Antibody variants against a DUF4250 protein

The target is a DUF4250 domain-containing protein from Eubacteriales.

Target sequence: MIQRRFIMYQNIPNDPVMLLSFVNTQLRDYFTTLDLFCENFNVDRSELEEKLKSIDYEYNAATNQFV

Starting antibody Fv, each chain numbered sequentially: VH: QVQLQESGPGLVKPSETLSLTCTVSGGSSDIRGLIWGWIRQPPGKGLEWIGSIQYPIGTIYNPSLKSRVTISVDTSKNQFSLKMNSMTAADTAVYYCARLQQYQESFGSENVSLMFAYWGQGTLVTVSS VL: QSALTQPPSVSGAPGQRVAISCTGSSALIGAGNYVHWYQQLPRTAPKLLIYGNSKRASGVPDRFSGSQSGTSASLVITGLQPEDEADYFCQSFDQSTDESVFGTGTKVTVL

In silico complex, binder last:
Amino acid sequence: MIQRRFIMYQNIPNDPVMLLSFVNTQLRDYFTTLDLFCENFNVDRSELEEKLKSIDYEYNAATNQFV
Amino acid sequence: QVQLQESGPGLVKPSETLSLTCTVSGGSSDIRGLIWGWIRQPPGKGLEWIGSIQYPIGTIYNPSLKSRVTISVDTSKNQFSLKMNSMTAADTAVYYCARLQQYQESFGSENVSLMFAYWGQGTLVTVSS
Amino acid sequence: QSALTQPPSVSGAPGQRVAISCTGSSALIGAGNYVHWYQQLPRTAPKLLIYGNSKRASGVPDRFSGSQSGTSASLVITGLQPEDEADYFCQSFDQSTDESVFGTGTKVTVL
């Protein structure tokens, strides 16, 4: 059995539905703003928002979630 | 813009413990969830990674230093710290704190890296009796 | 910890091309592992220069370029200028151990 260590980083899903779940979980647990999430993961905020808008989700700053 | 500032004693006696603090300020300065690191550089020499922390997820240390290093976070002060036991003259170096960022080629990439995106200005620690 | 090896120094006249190699094991370079580069001007902190093998950090002139092939990475400076005189470090991240590894460093001298 291969002994695994804790992983500090996370792969970012490409599928919009999986991406939504990933991003909202990260915003709930670790990042107080979308900009912090994008900065940590080195992703373009506009590109992320466009992918999630394609499934009718938009960022709500008051809740720090895509809704 | 995020700013990092190391603070702590510039002189440490042999066998004693070094304690350094990095204060994170400016910009989006929330320390939680982000990845923070300590690096050192002996005068005139190269960079050596000491360890990294992502609160509250975990901490990873350079195996050659792991037995005597502790990195911790104080979220209330927006600080992270380095403790290094049993200091010797070989530990004389400039100590840097840094903020890491994740890198991947694209959404869905299997491979991920970490890079040292922002650095403090460094603080010289001399180990001398 | 695995090593990333760089030449100790390289030099060139203004306007010339210099290249800095960074070599290591397949756990550090190649097979999905990325190389990042840092510039350290005299008496200053390092700064991120190149990331993801070949992408330039914000504000970095296009005379700096990076590449990777096999278990080797390269930083190239074309049109060498006096302000490029600095130490340059490669760095990799081992996904299997979550360890960060810096190269041995290269001093660039402008003649």

All structures and effects on binding here come from computational predictions, not measurements.

1. True or false: the heavy-chain D30S, Q101L and S106G variant binds about as well as the starting design? Result: True, as predicted, so the start remains the current lead. S30 gives up a hydrogen bond to target T32, while G106 only grazes target Y9. L101 still rests against target E39 but cannot hydrogen-bond to its backbone as glutamine does. New heavy-chain contacts with target F6 and I7 may compensate.

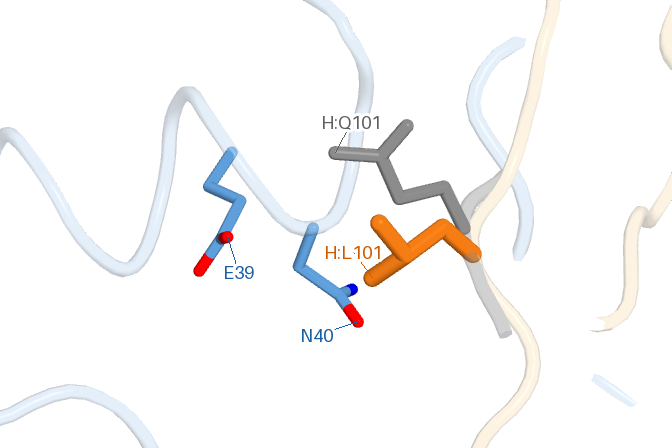
Heavy-chain Q101L near target E39 and N40, with the old side chain gray, the new one orange and target residues blue. In every panel, a dashed line is a polar contact in that particular model; the text goes by what most predictions agree on, which may be fewer bonds.

2. How do heavy-chain F107N and light-chain F93L affect the favourability of binding? Result: Predicted favourability falls sharply, and both are dropped. In the lead, F107 in CDR-H3 nestles among target I12, N14, L19, V43, E47, L48 and K51, while F93 meets target Y9. The variant cannot be placed reliably, but a small polar asparagine seems ill suited to F107's partly hydrophobic pocket.

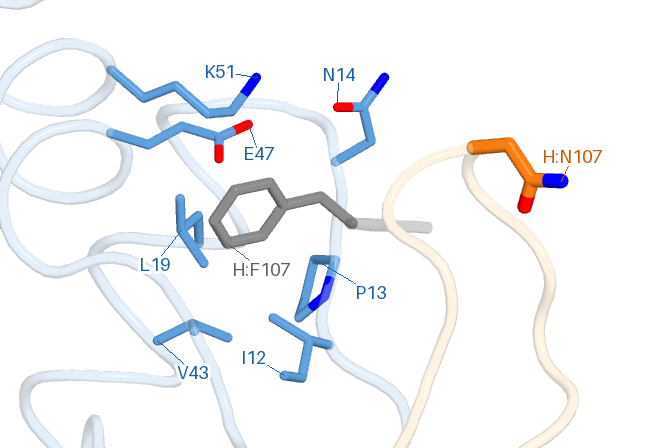
Heavy-chain F107N, overlaid on the earlier pose, near target I12, L19, V43 and K51.

3. Before we order heavy-chain I35Y with light-chain F93L, do they hurt binding? Result: No, they are predicted to be essentially neutral, and the lead stands. Y35 keeps contact with target M8 and reaches target N40, while L93 lets go of target Y9. Since F93L is tolerated here, suspicion for the previous variant falls on F107N.

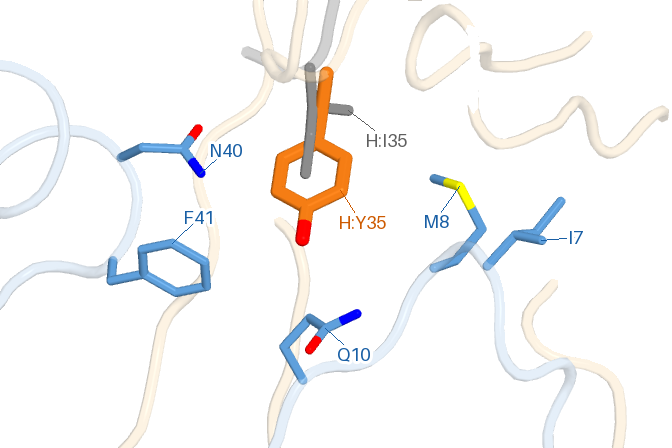
Heavy-chain I35Y near target M8, N40 and F41.

4. True or false: heavy-chain L34A with G58L binds about as well as the current lead? Result: True in the model, and neither is kept. The shorter A34 largely withdraws from target F31 and N40, while L58 in CDR-H2 adds hydrophobic contact with target F6 and M8. Loss and gain may cancel.

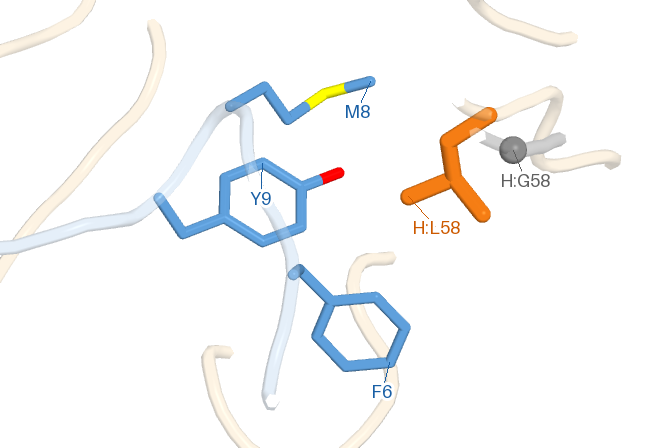
Heavy-chain G58L near target F6, M8 and Y9.

5. What do heavy-chain I60Q and G108A do to the favourability of binding? Result: It drops steeply in the prediction, and both are discarded. In the lead, I60 lies against target M8 and G108 forms a backbone-to-backbone hydrogen bond with target I12. The variant has no trustworthy pose. A polar group beside methionine or lost glycine flexibility could be responsible.

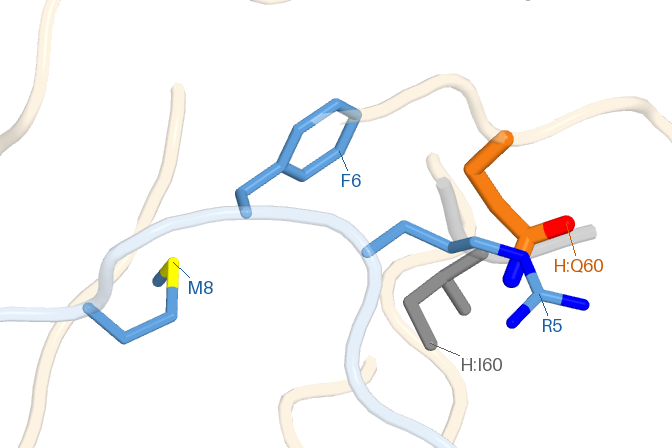
Heavy-chain I60Q near target R5, F6 and M8.

6. Would ordering heavy-chain I35D with S109T cost us binding? Result: No, the predicted effect is about neutral, and the lead is unchanged. Position 35 trades hydrophobic contact with target M8 for contact and a hydrogen bond with target Y9. T109 preserves its backbone hydrogen bond to target N11, which needs no particular side chain.

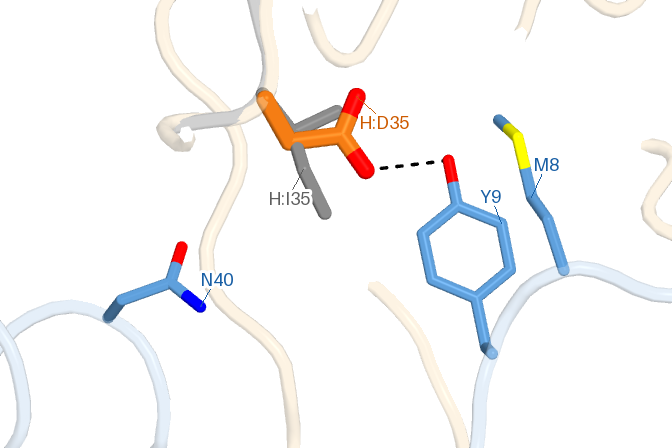
Heavy-chain I35D near target M8, Y9 and N40.

7. True or false: heavy-chain L34P with P56W merely matches the current lead? Result: False; the variant is predicted to bind better and becomes the lead. P34 retreats from target F31 and N40, and W56 replaces proline against target Y30. A broad indole may suit that aromatic neighbour, and proline may stiffen CDR-H1. Several contacts disappear, however, so the interface does not clearly explain the gain.

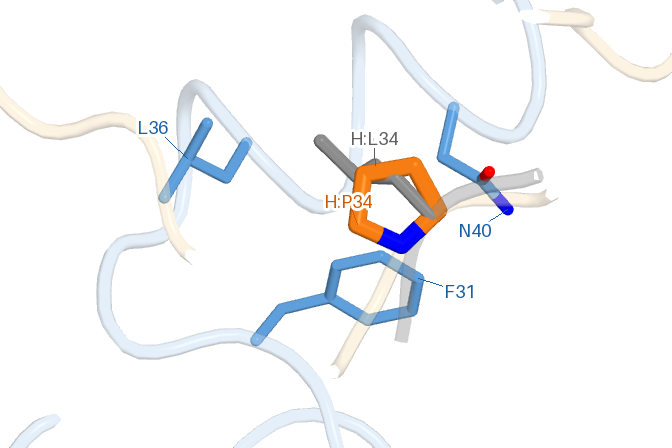
Heavy-chain L34P near target F31, L36 and N40.

8. How does binding favourability respond to heavy-chain D30E and Y103Q? Result: The computed favourability goes down, and both are set aside. E30 shifts from the edge of target T32 to L36, and Q103 turns a glancing contact with target N42 into a hydrogen bond. Yet heavy-chain Q102 loses its backbone bond to target N40, and I60 leaves target M8 for F6. These losses may outweigh the gains.

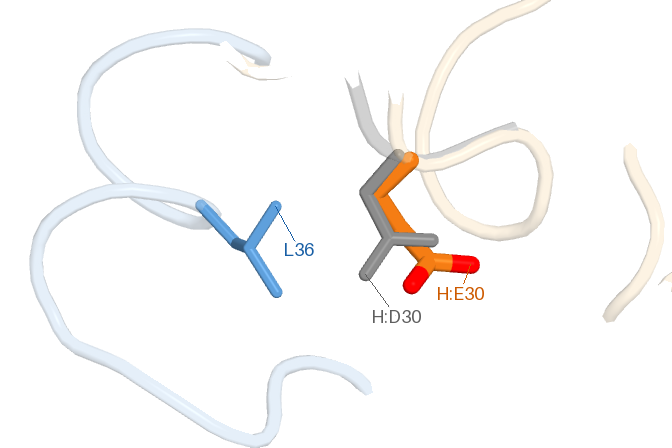
Heavy-chain D30E near target L36, with the earlier binder overlaid on the new pose.

9. Before heavy-chain S28T and G33L go on the order sheet, do they hurt? Result: Yes, predicted binding suffers, so the lead stays. T28 remains peripheral, while L33 settles against target Y30 and F31. The added bulk may displace CDR-H3, where Q102 again loses its backbone bond to target N40, and E110 loses its bond to target N11.

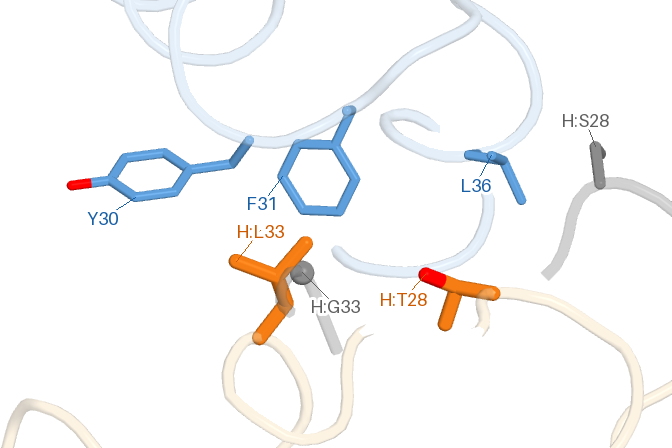
Heavy-chain G33L and S28T near target Y30, F31 and L36.

10. True or false: heavy-chain S28N with F107Y binds about as well as the current lead? Result: True, by prediction, and neither is adopted. N28 makes firmer contact with target L36. Y107 loses target V43 and L48 but holds I12, N14, L19, E47 and K51, suggesting that an aromatic ring does most of the job.

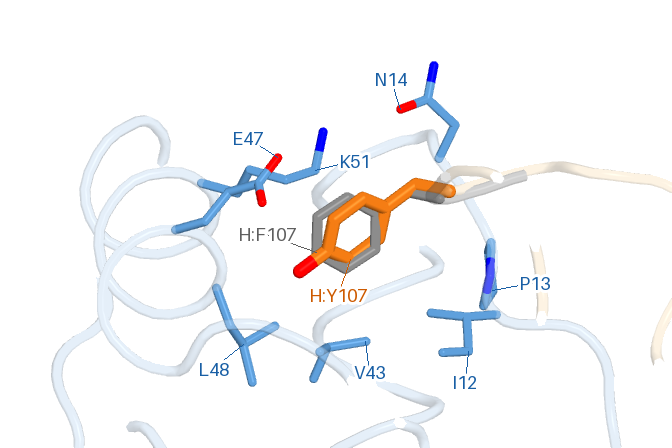
Heavy-chain F107Y near target I12, V43, L48 and K51.

11. Where do heavy-chain I57V and F107N take the favourability of binding? Result: Far down, in the model, and both are dropped. V57 keeps target F6 and exchanges M8 for I7. N107 leaves the pocket, only brushing target N14, and neighbouring G108 loses its backbone bond to target I12. This second large decline with F107N suggests that the ring anchors the loop.

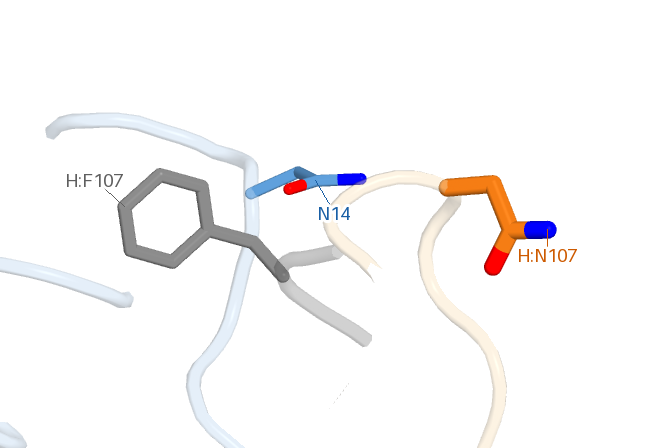
Heavy-chain F107N near target N14, with the earlier binder overlaid on the new pose.

12. If we order heavy-chain D30S, I60F and Q101N, does binding suffer? Result: No, predicted binding improves, and all three join the lead. S30 lies against target Y30, their backbones hydrogen-bonded. F60 extends beyond target M8 to F6 and I7, a hydrophobic stretch suited to a large ring. N101 keeps the hydrogen bond to target E39's backbone and now leans on target N40. Any of these could contribute.

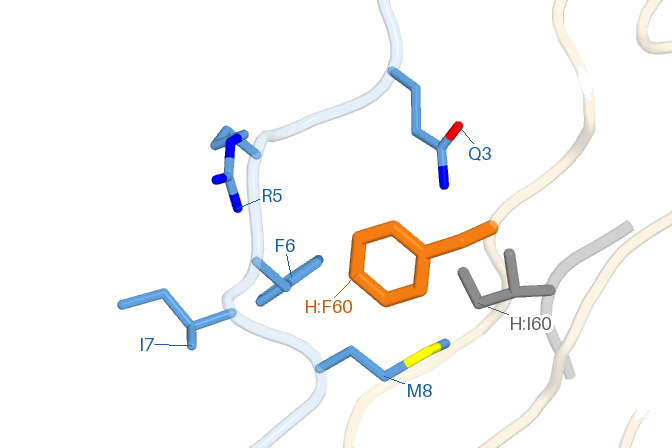
Heavy-chain I60F near target F6, I7 and M8.

13. True or false: heavy-chain N101D and F107Y with light-chain F93V bind about as well as the current lead? Result: False; predicted binding is worse, and none is kept. D101 loses the hydrogen bond to target E39's backbone and puts negative charge near that glutamate. Y107 again misses target V43 and L48, and V93 loses target Y9. Similar losses at 107 and 93 were tolerated earlier, making D101 the likeliest cause, though it is not isolated.

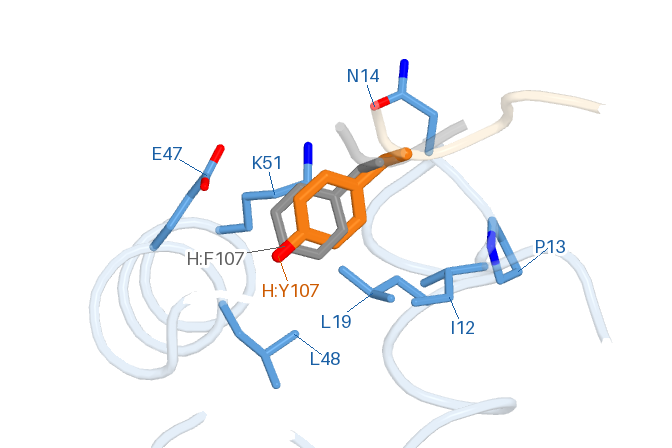
Heavy-chain F107Y near target I12, L19, L48 and K51.

14. How is binding favourability affected by heavy-chain S106G and light-chain T97Y? Result: Its predicted value goes up, and both enter the lead. Neither new residue touches the target consistently, and position 97 gives up a faint contact with target R5. Heavy-chain Q102 and light-chain Q95 gain contact with target Y9, so the loops may settle differently. The cause is unclear, especially as S106G brought no gain in variant 1.

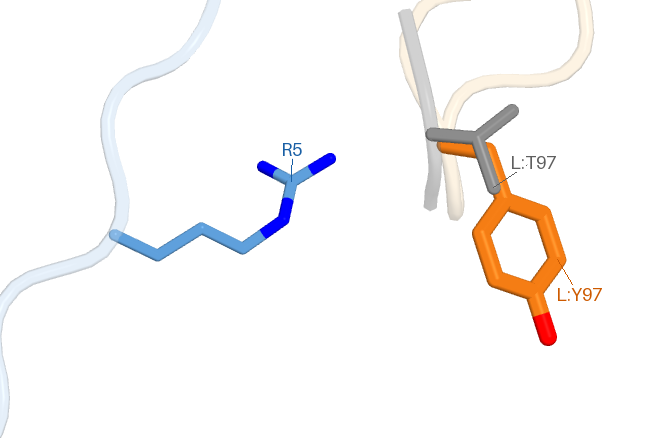
Light-chain T97Y near target R5.

15. Before we order heavy-chain W56Y with G108R, is there a binding penalty? Result: Yes, a large one is predicted, and the lead holds. Y56 still touches target Y30 but lacks the hydrogen bond that W56 makes in the current lead. R108 loses the backbone bond to target I12. As with G108A, the loop may accommodate a side chain poorly here, although W56Y could share the blame.

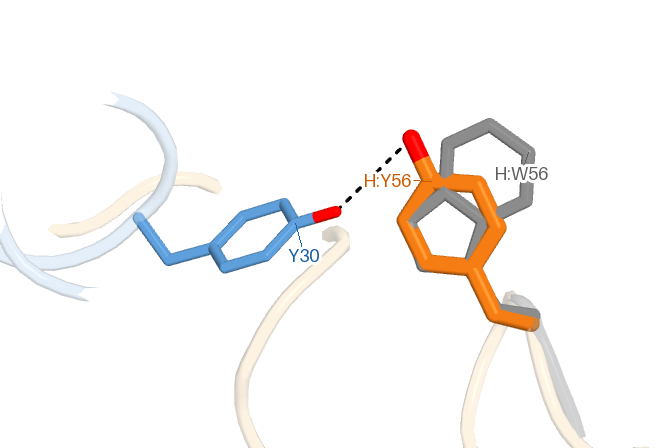
Heavy-chain W56Y near target Y30.

16. True or false: heavy-chain W56P, F60N and N101Q bind about as well as the current lead? Result: False; the variant is modelled to bind far worse and is discarded. Restoring P56 removes the hydrogen bond to target Y30, while Q101 retains the one to target E39's backbone. N60 abandons target F6, I7 and M8, only skimming R4 and R5. Together with I60Q, this suggests that position 60 needs hydrophobic bulk.

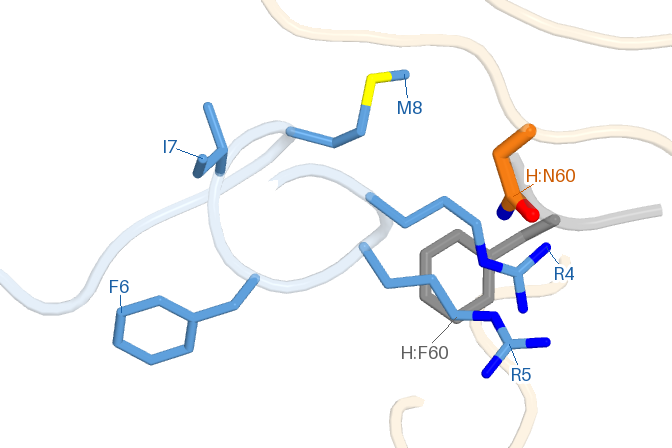
Heavy-chain F60N near target R4, R5, F6, I7 and M8.

17. What happens to binding favourability with heavy-chain Y103F and G108D? Result: It is predicted to fall, and neither is kept. F103 preserves contact with target N42. D108 retains the backbone bond to target I12, adds a hydrogen bond to N11 and touches N14, although light-chain Q95 loses packing against target Y9. These contacts explain the decline poorly; replacing glycine may strain the loop.

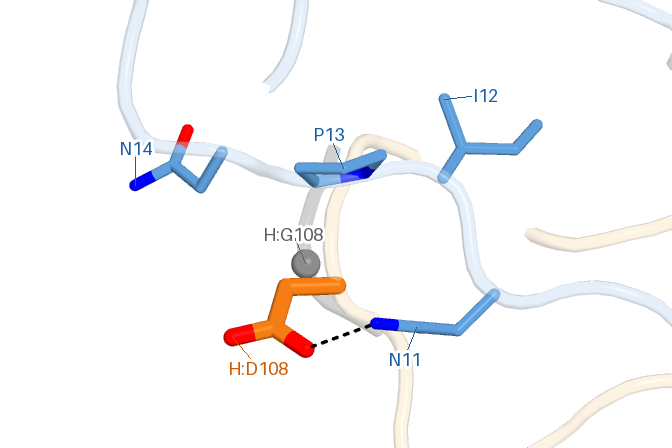
Heavy-chain G108D near target N11, I12, P13 and N14.

The best design is variant 14, carrying heavy-chain D30S, L34P, P56W, I60F, Q101N and S106G with light-chain T97Y. It is predicted to bind far better than the start, with a confidently modelled interface.

Final sequence: VH: QVQLQESGPGLVKPSETLSLTCTVSGGSSSIRGPIWGWIRQPPGKGLEWIGSIQYWIGTFYNPSLKSRVTISVDTSKNQFSLKMNSMTAADTAVYYCARLNQYQEGFGSENVSLMFAYWGQGTLVTVSS VL: QSALTQPPSVSGAPGQRVAISCTGSSALIGAGNYVHWYQQLPRTAPKLLIYGNSKRASGVPDRFSGSQSGTSASLVITGLQPEDEADYFCQSFDQSYDESVFGTGTKVTVL

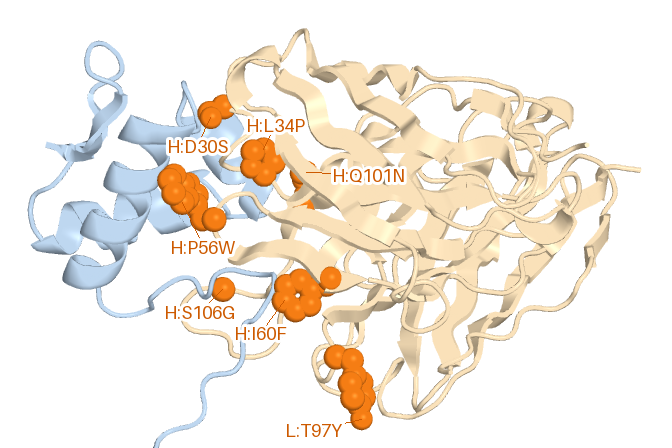
The final complex, with the target pale blue, the binder pale orange and side chains that differ from the start as orange spheres.

What does this target want? The predictions favor an aromatic ring at heavy-chain 107, in the pocket around target I12, L19, V43 and L48, followed by glycine at 108. They favor a large hydrophobic side chain at heavy-chain 60 against target F6, I7 and M8, and tryptophan at 56 and serine at 30 beside target Y30. Around target E39 to N42, the best model uses polar heavy-chain residues: R99 forms a salt bridge, Y118 a hydrogen bond, and N101, Q102 and Q104 bond to the target's backbone. Light-chain F93, Q95 and D98 cover target M8 and Y9, though F93 appears replaceable.

The predictions argue against asparagine at heavy-chain 107, polar amides at 60 and replacing G108, and more tentatively against an acid at 101 or bulk at 33. Each preference is inferred from substitutions made in combination.